# Side-chain replacements in a minibinder against an archaeal histidine phosphatase family protein

An exposed β-strand poses a twofold chemical problem: its backbone offers hydrogen bonds that demand precise alignment, while the surrounding side chains must be covered without crowding. The site considered here, on a histidine phosphatase family protein from a Candidatus Heimdallarchaeota archaeon, combines such a strand with aromatic residues and nearby helices. All structures and binding outcomes below are predicted, and none has been measured.

Target sequence, possibly a single domain: MANNEFFLLRHAKTEITNNLPASKWKLSEKGIVEAEELTMLKEFNDLDIIISSYEKKAYHTVKPLALRDSLSIFQFYEFNELDRDSGEFLKTQEQYIQIVKQCMHEIDKSFNNWETADHAMNRFSRKIDELDKMYENKRILIVSHGIVLNLYFAKKMNQLDNTYERWKKTTFCDYGIIRDGFVVKDIAKL

Starting 64-residue minibinder: MNVVDMAQRDLAAAVAHLAGILGSPSYAPQIEAVFADPERRRRLRDLLAGDEPITPDRLRALVR

Structure prediction before any mutation:
Amino acid sequence: MANNEFFLLRHAKTEITNNLPASKWKLSEKGIVEAEELTMLKEFNDLDIIISSYEKKAYHTVKPLALRDSLSIFQFYEFNELDRDSGEFLKTQEQYIQIVKQCMHEIDKSFNNWETADHAMNRFSRKIDELDKMYENKRILIVSHGIVLNLYFAKKMNQLDNTYERWKKTTFCDYGIIRDGFVVKDIAKL
Amino acid sequence: MNVVDMAQRDLAAAVAHLAGILGSPSYAPQIEAVFADPERRRRLRDLLAGDEPITPDRLRALVR
Repeated sequence: MANNEFFLLRHAKTEITNNLPASKWKLSEKGIVEAEELTMLKEFNDLDIIISSYEKKAYHTVKPLALRDSLSIFQFYEFNELDRDSGEFLKTQEQYIQIVKQCMHEIDKSFNNWETADHAMNRFSRKIDELDKMYENKRILIVSHGIVLNLYFAKKMNQLDNTYERWKKTTFCDYGIIRDGFVVKDIAKL
Repeated sequence: MNVVDMAQRDLAAAVAHLAGILGSPSYAPQIEAVFADPERRRRLRDLLAGDEPITPDRLRALVR
């Protein structure tokens, strides 16, 4: 048993920018405050490694923690959100939510030319497994995104058929904890 | 503690830390070579201490 703890964190609140894909959105003013408040969580003390996706909102969510502890932030594309950049721009939140629901219901199918949920979930899991093999006794914070995190935890909890409902209840800066492949803290609030 | 500080106290631990980021223990000799070369060690320090994203590609470029 490697005895690693993975703290899997959803990024802080973003500022919606209608002329940019969601992958390019920045933290809102509230999101910046949320990111700073993470430095006060006792559970995020004594981190050994801080990892982010390639997306700016994820990187900036953990920048205050990295500065507090003088840690580098390493970035892996495997922790990016489910890729939505090849899809048509969706004009309403309702349209967006319906596509997310479809992706989570039929994980092996693409909707609106998005990455499949299965592919996103598998790339996320493979990188976690790789890190778990390379390290021992490490406290590892990984900041990622709502869709891919809920897919990962739903699979771990054997609740893939409930991923959409779990995702709906997740908010910014929610996190779960994995230790030795076991869910210690679920990201979902059910 | 960042990897630069780790190397000052325990070189083997610092090498293992970066090999883990690169995903293979086979990187260890290349990483050791970086720490043994003052110029490459300085460039690694600058990368790790900077504000720019630290991706596997940037690390691989340094260890080549």

In the starting model, binder L18, I21, L48, I54 and L59 surround target F74, and the backbone of binder I54 pairs with target Q75. Each step alters the current lead, the best design so far, and is compared with it.

## 1. P53G

P53G is predicted to improve binding and becomes the current lead. Proline in this binder loop rests against target Q75, whereas glycine only grazes target Y59, I73 and Q75. Since side-chain contact diminishes, the gain may come from backbone freedom, letting the loop settle along the target strand.

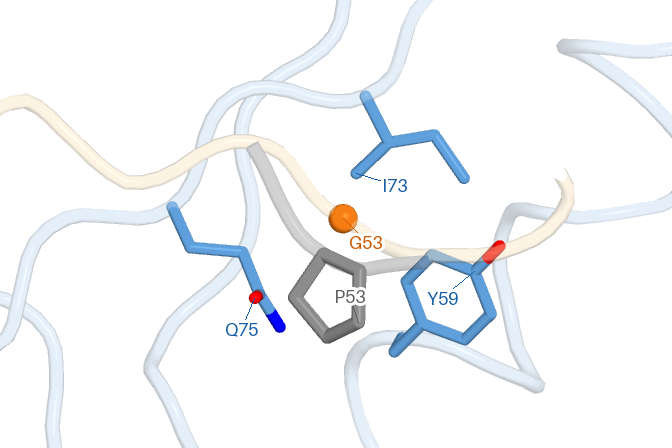
Binder P53G near target Y59, I73 and Q75, with the old side chain gray, the new one orange and target residues blue. These views use one predicted model apiece and draw its polar contacts as dashes; the text follows the consensus of the predictions, so the two can differ.

## 2. I21M

I21M scores below the current lead and is dropped. In binder helix 2, isoleucine contacts target F74 and F76 and makes a backbone hydrogen bond to Y135. Methionine keeps these and also reaches the side chains of target I49 and Y135, but binder L48 loses its packing against F74. The longer, more flexible chain may disturb the fit of its neighbors.

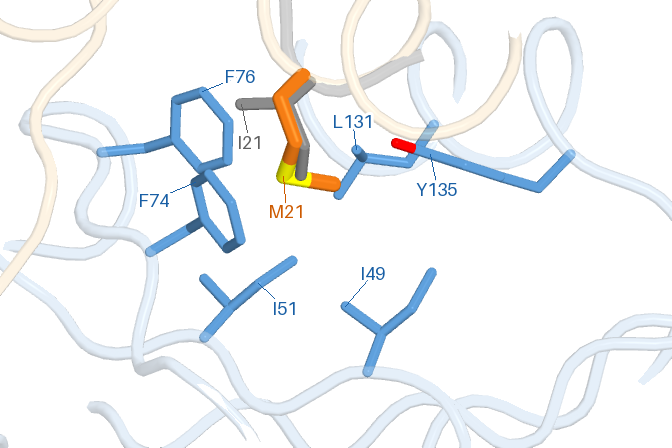
Binder I21M among target I49, I51, F74, F76, L131 and Y135.

## 3. T55D/P56A

T55D/P56A is predicted to bind much more weakly and is rejected. Aspartate in the binder loop keeps threonine's contact with target Y54 and adds a hydrogen bond to it. Alanine in helix 5 still meets target F76 and gains a backbone hydrogen bond with Q75. However, binder L48 loses both its hydrogen bond to target S72 and its contact with F74. That loss may outweigh the gains, though neither replacement can be blamed individually.

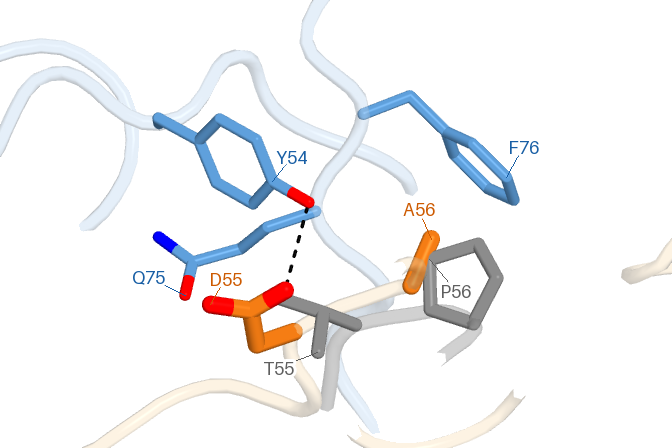
Binder T55D/P56A with target Y54, Q75 and F76.

## 4. I21T/E52F

I21T/E52F comes out far behind in the prediction and is discarded. No reliable pose emerges, so new contacts cannot be assigned. Threonine puts a smaller, polar group where isoleucine covered target F74 and F76, and phenylalanine replaces a loop glutamate that only skimmed target Y59. Either change, or both, could be responsible.

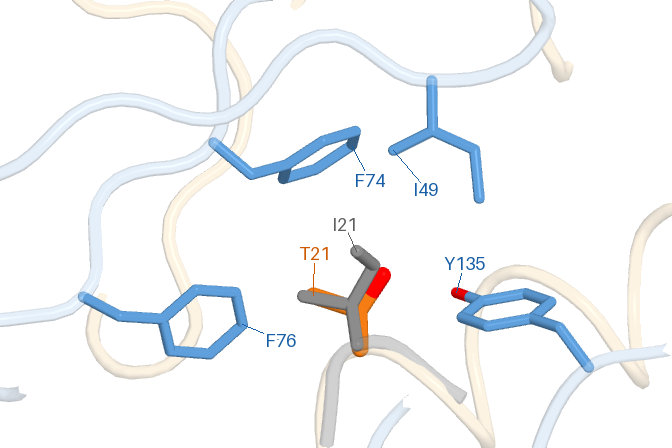
Binder I21T, laid onto the earlier design's pose, with target I49, F74, F76 and Y135.

## 5. H17M/I54V

H17M/I54V is predicted to bind more tightly, and both replacements enter the current lead. Methionine in binder helix 2 retains histidine's contact with target I49 and its backbone hydrogen bond to Y135, and now also lies against that tyrosine. Valine, like the isoleucine it replaces, touches target F74 and pairs through its backbone with I73 and Q75. A pliable nonpolar chain plausibly suits the I49/Y135 surface, but the two contributions are not separated.

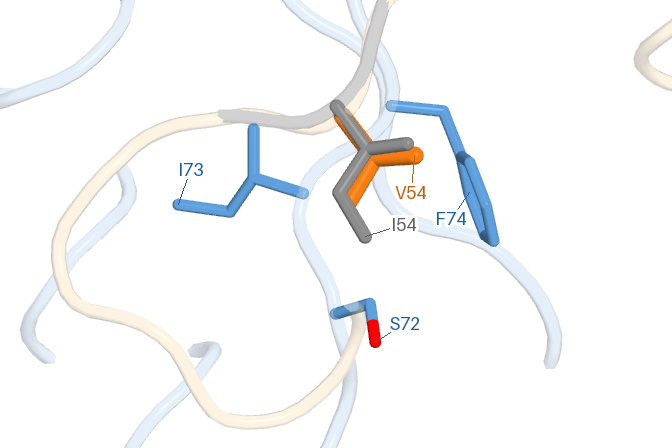
Binder I54V beside target S72, I73 and F74.

## 6. N2T/A19T

N2T/A19T scores about level with the current lead and is not adopted. Near the binder's N-terminus, asparagine's backbone hydrogen bond with target S70 gives way to a glancing contact. Position 19, in helix 2, only brushes target M134 with either side chain. Both positions appear peripheral.

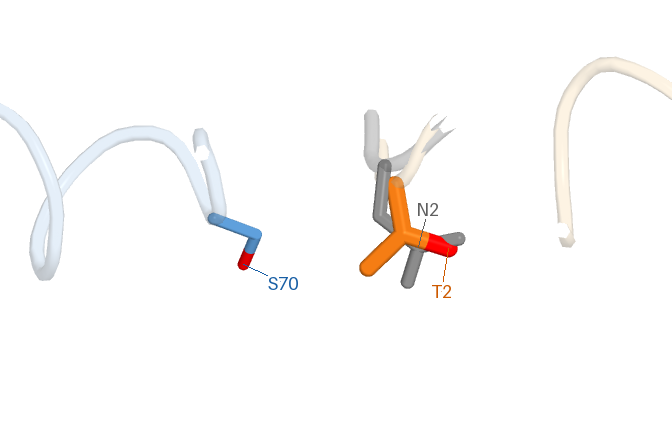
Binder N2T next to target S70.

## 7. L18F

L18F is computed to be unfavorable, so leucine stays. Both residues contact target F74 from binder helix 2. With phenylalanine, binder M17 trades its packing against target I49 and Y135 for F74, and binder N2 loses its hydrogen bond with S70. The larger ring probably rearranges an already well-filled cluster.

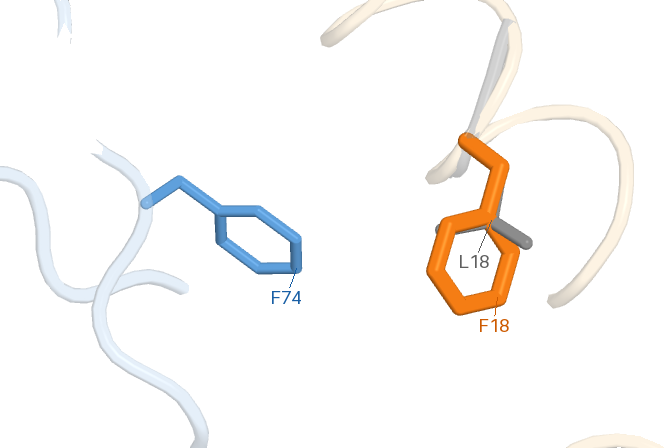
Binder L18F against target F74.

## 8. N2T/S26A

N2T/S26A leaves predicted binding essentially unchanged, and the current lead stands. Here threonine preserves the backbone hydrogen bond with target S70 and also rests against that residue. Position 26, in binder helix 3, has no persistent target contact as serine or alanine, consistent with the lack of effect.

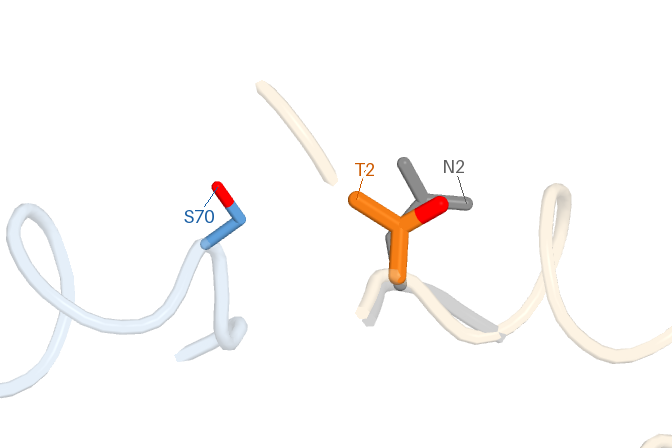
Binder N2T alongside target S70.

## 9. A19T

A19T alone comes out roughly even in the prediction and is not kept. Threonine, like alanine, lies at the fringe of target M134, where its added methyl and hydroxyl groups apparently find little to engage.

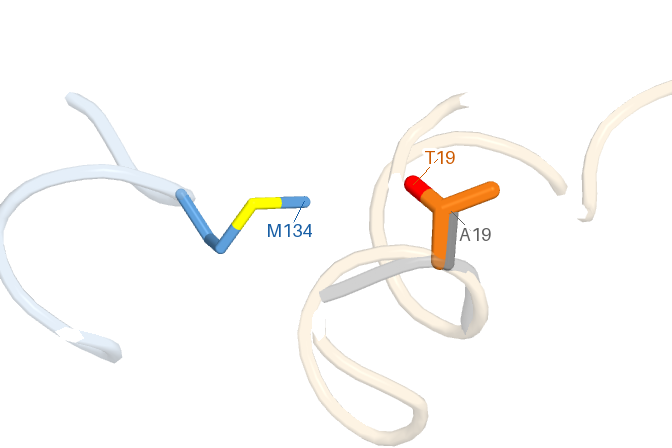
Binder A19T near target M134.

## 10. N2T

N2T alone makes no appreciable difference to predicted binding, so asparagine remains. The backbone hydrogen bond with target S70 fades to a slight touch. Threonine variants fare alike with or without this bond, suggesting that it contributes little.

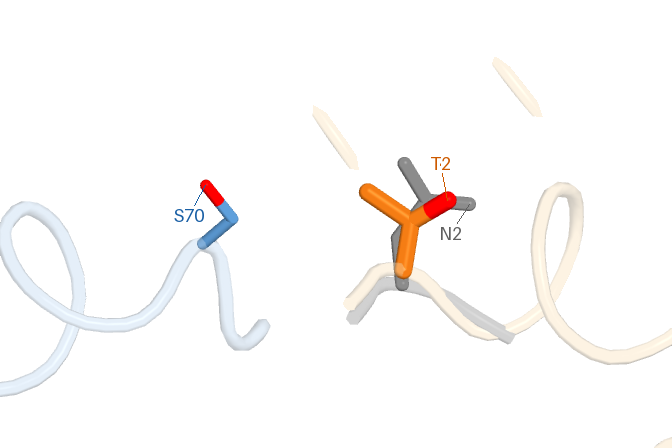
Binder N2T and target S70.

## 11. G23L

G23L is predicted to impair binding severely and is rejected. The glycine, in the loop after binder helix 2, lightly touches target E130 and M134, whereas leucine finds no stable contact and the pose shifts. Binder M6 now meets target S70, and binder D10 hydrogen-bonds to S72. In exchange, binder M1 and N2 lose backbone bonds with target D69 and S70, and binder M17 leaves I49. The turn may require a conformation that glycine adopts more readily.

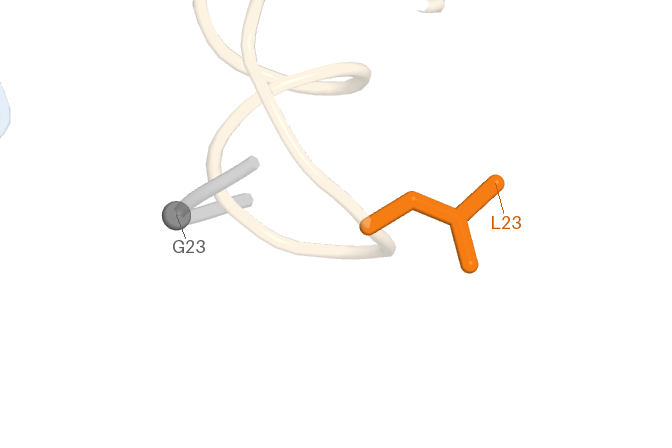
Binder G23L, with the old binder laid onto the new pose and no target residue close enough to be drawn.

## 12. F35V/V63I

F35V/V63I scores below the current lead and is set aside. Neither position, in binder helices 3 and 5, contacts the target consistently before or after. Nevertheless, binder M17 exchanges packing against target Y135 for F74, and binder M1 loses its bond with D69. Altered packing within the binder could be reaching the interface, though the contacts do not establish a cause.

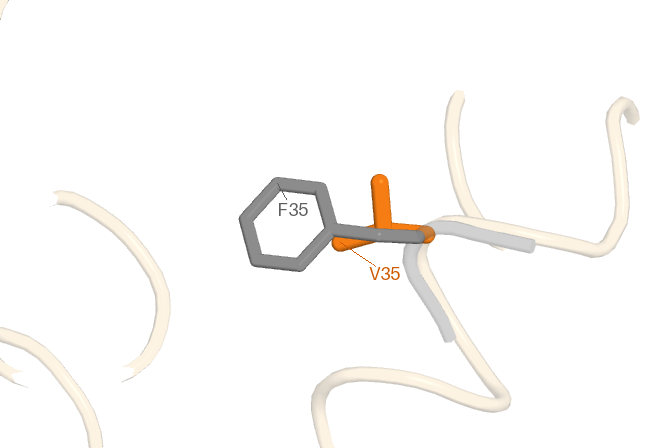
Binder F35V, with no target residue near enough to be drawn.

## 13. G53P

G53P is computed to be strongly unfavorable, and glycine is retained. Proline regains its contact with target Q75, in place of glycine's faint contacts with Y59, I73 and Q75. This reversal agrees with step 1 and supports the inference that a rigid ring hinders the binder loop beside the strand.

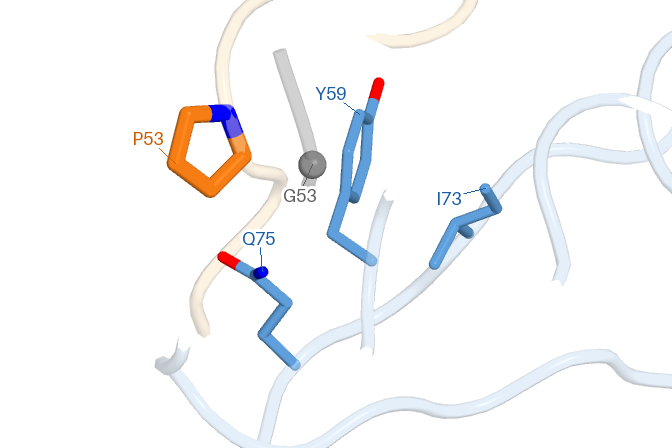
Binder G53P near target Y59, I73 and Q75.

## 14. L48R

L48R scores far below the current lead and is discarded. Leucine in binder helix 4 covers target F74 and makes a backbone hydrogen bond to S72, while arginine merely grazes target Y59 and S70. The pose shifts: binder V3 takes up the S72 bond and, with M6, contacts F74. Binder M17 and I21 lose their hydrogen bonds to target Y135, and binder M1 its bond with D69. A long, charged chain seems ill suited to this nonpolar cluster.

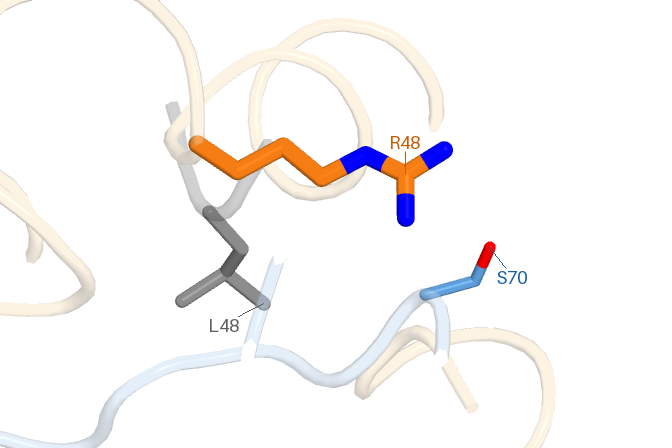
Binder L48R, with the old binder laid onto the new pose and target S70 drawn.

## 15. G20I

G20I is predicted to bind far more weakly and is not carried forward. Glycine in binder helix 2 sits just within reach of target L131, M134 and Y135. Isoleucine presses against M134 and Y135, but binder I21 loses its hydrogen bond to Y135 and binder P25 its contact with M134. The branched side chain probably props apart surfaces that glycine lets approach.

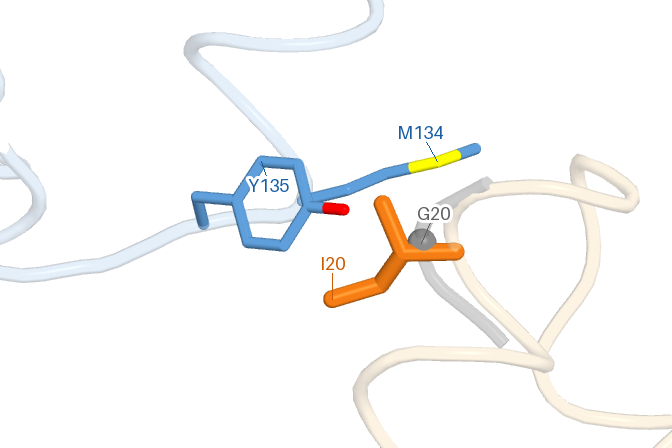
Binder G20I against target M134 and Y135.

## 16. E52M

E52M comes out behind in the prediction, so glutamate stays. Both side chains in this binder loop make only marginal contact with target Y59, and the contacts do not explain the result.

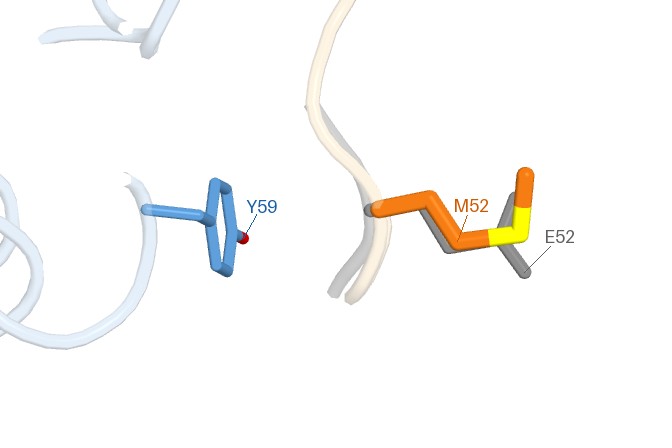
Binder E52M near target Y59.

## The resulting design

The best design carries H17M/P53G/I54V. It is predicted to bind far more tightly than the starting design, with a confidently modelled interface.

Final sequence: MNVVDMAQRDLAAAVAMLAGILGSPSYAPQIEAVFADPERRRRLRDLLAGDEGVTPDRLRALVR

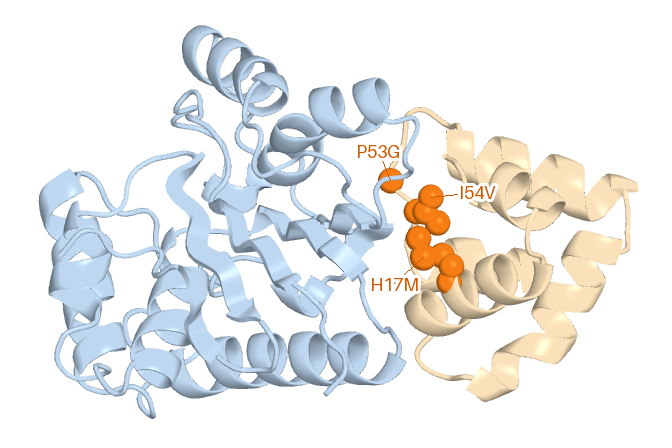
The final complex, with the target pale blue, the binder pale orange and side chains that differ from the start shown as orange spheres.

## What the predictions favor at this site

The predictions favor a close-fitting aliphatic cluster around target F74, formed by binder L18, I21, L48 and V54, with I21 and P56 covering target F76. Leucine is preferred to phenylalanine at 18 and to arginine at 48, and isoleucine to methionine at 21. Methionine at 17, spanning target I49 and Y135, is favored in combination with valine at 54.

Backbone hydrogen bonds complete the modelled interface: binder V54 to target I73 and Q75, L48 to S72, and M17 and I21 to Y135. Glycine is favored at binder positions 20, 23 and 53, probably for clearance or conformational freedom, and glutamate over methionine at 52. Positions 2, 19 and 26 tolerate the modest replacements tried.

The changes to avoid are bulky or rigid residues at those glycines, charge at 48, and added contacts that displace existing ones. Even binder positions away from the target warrant care.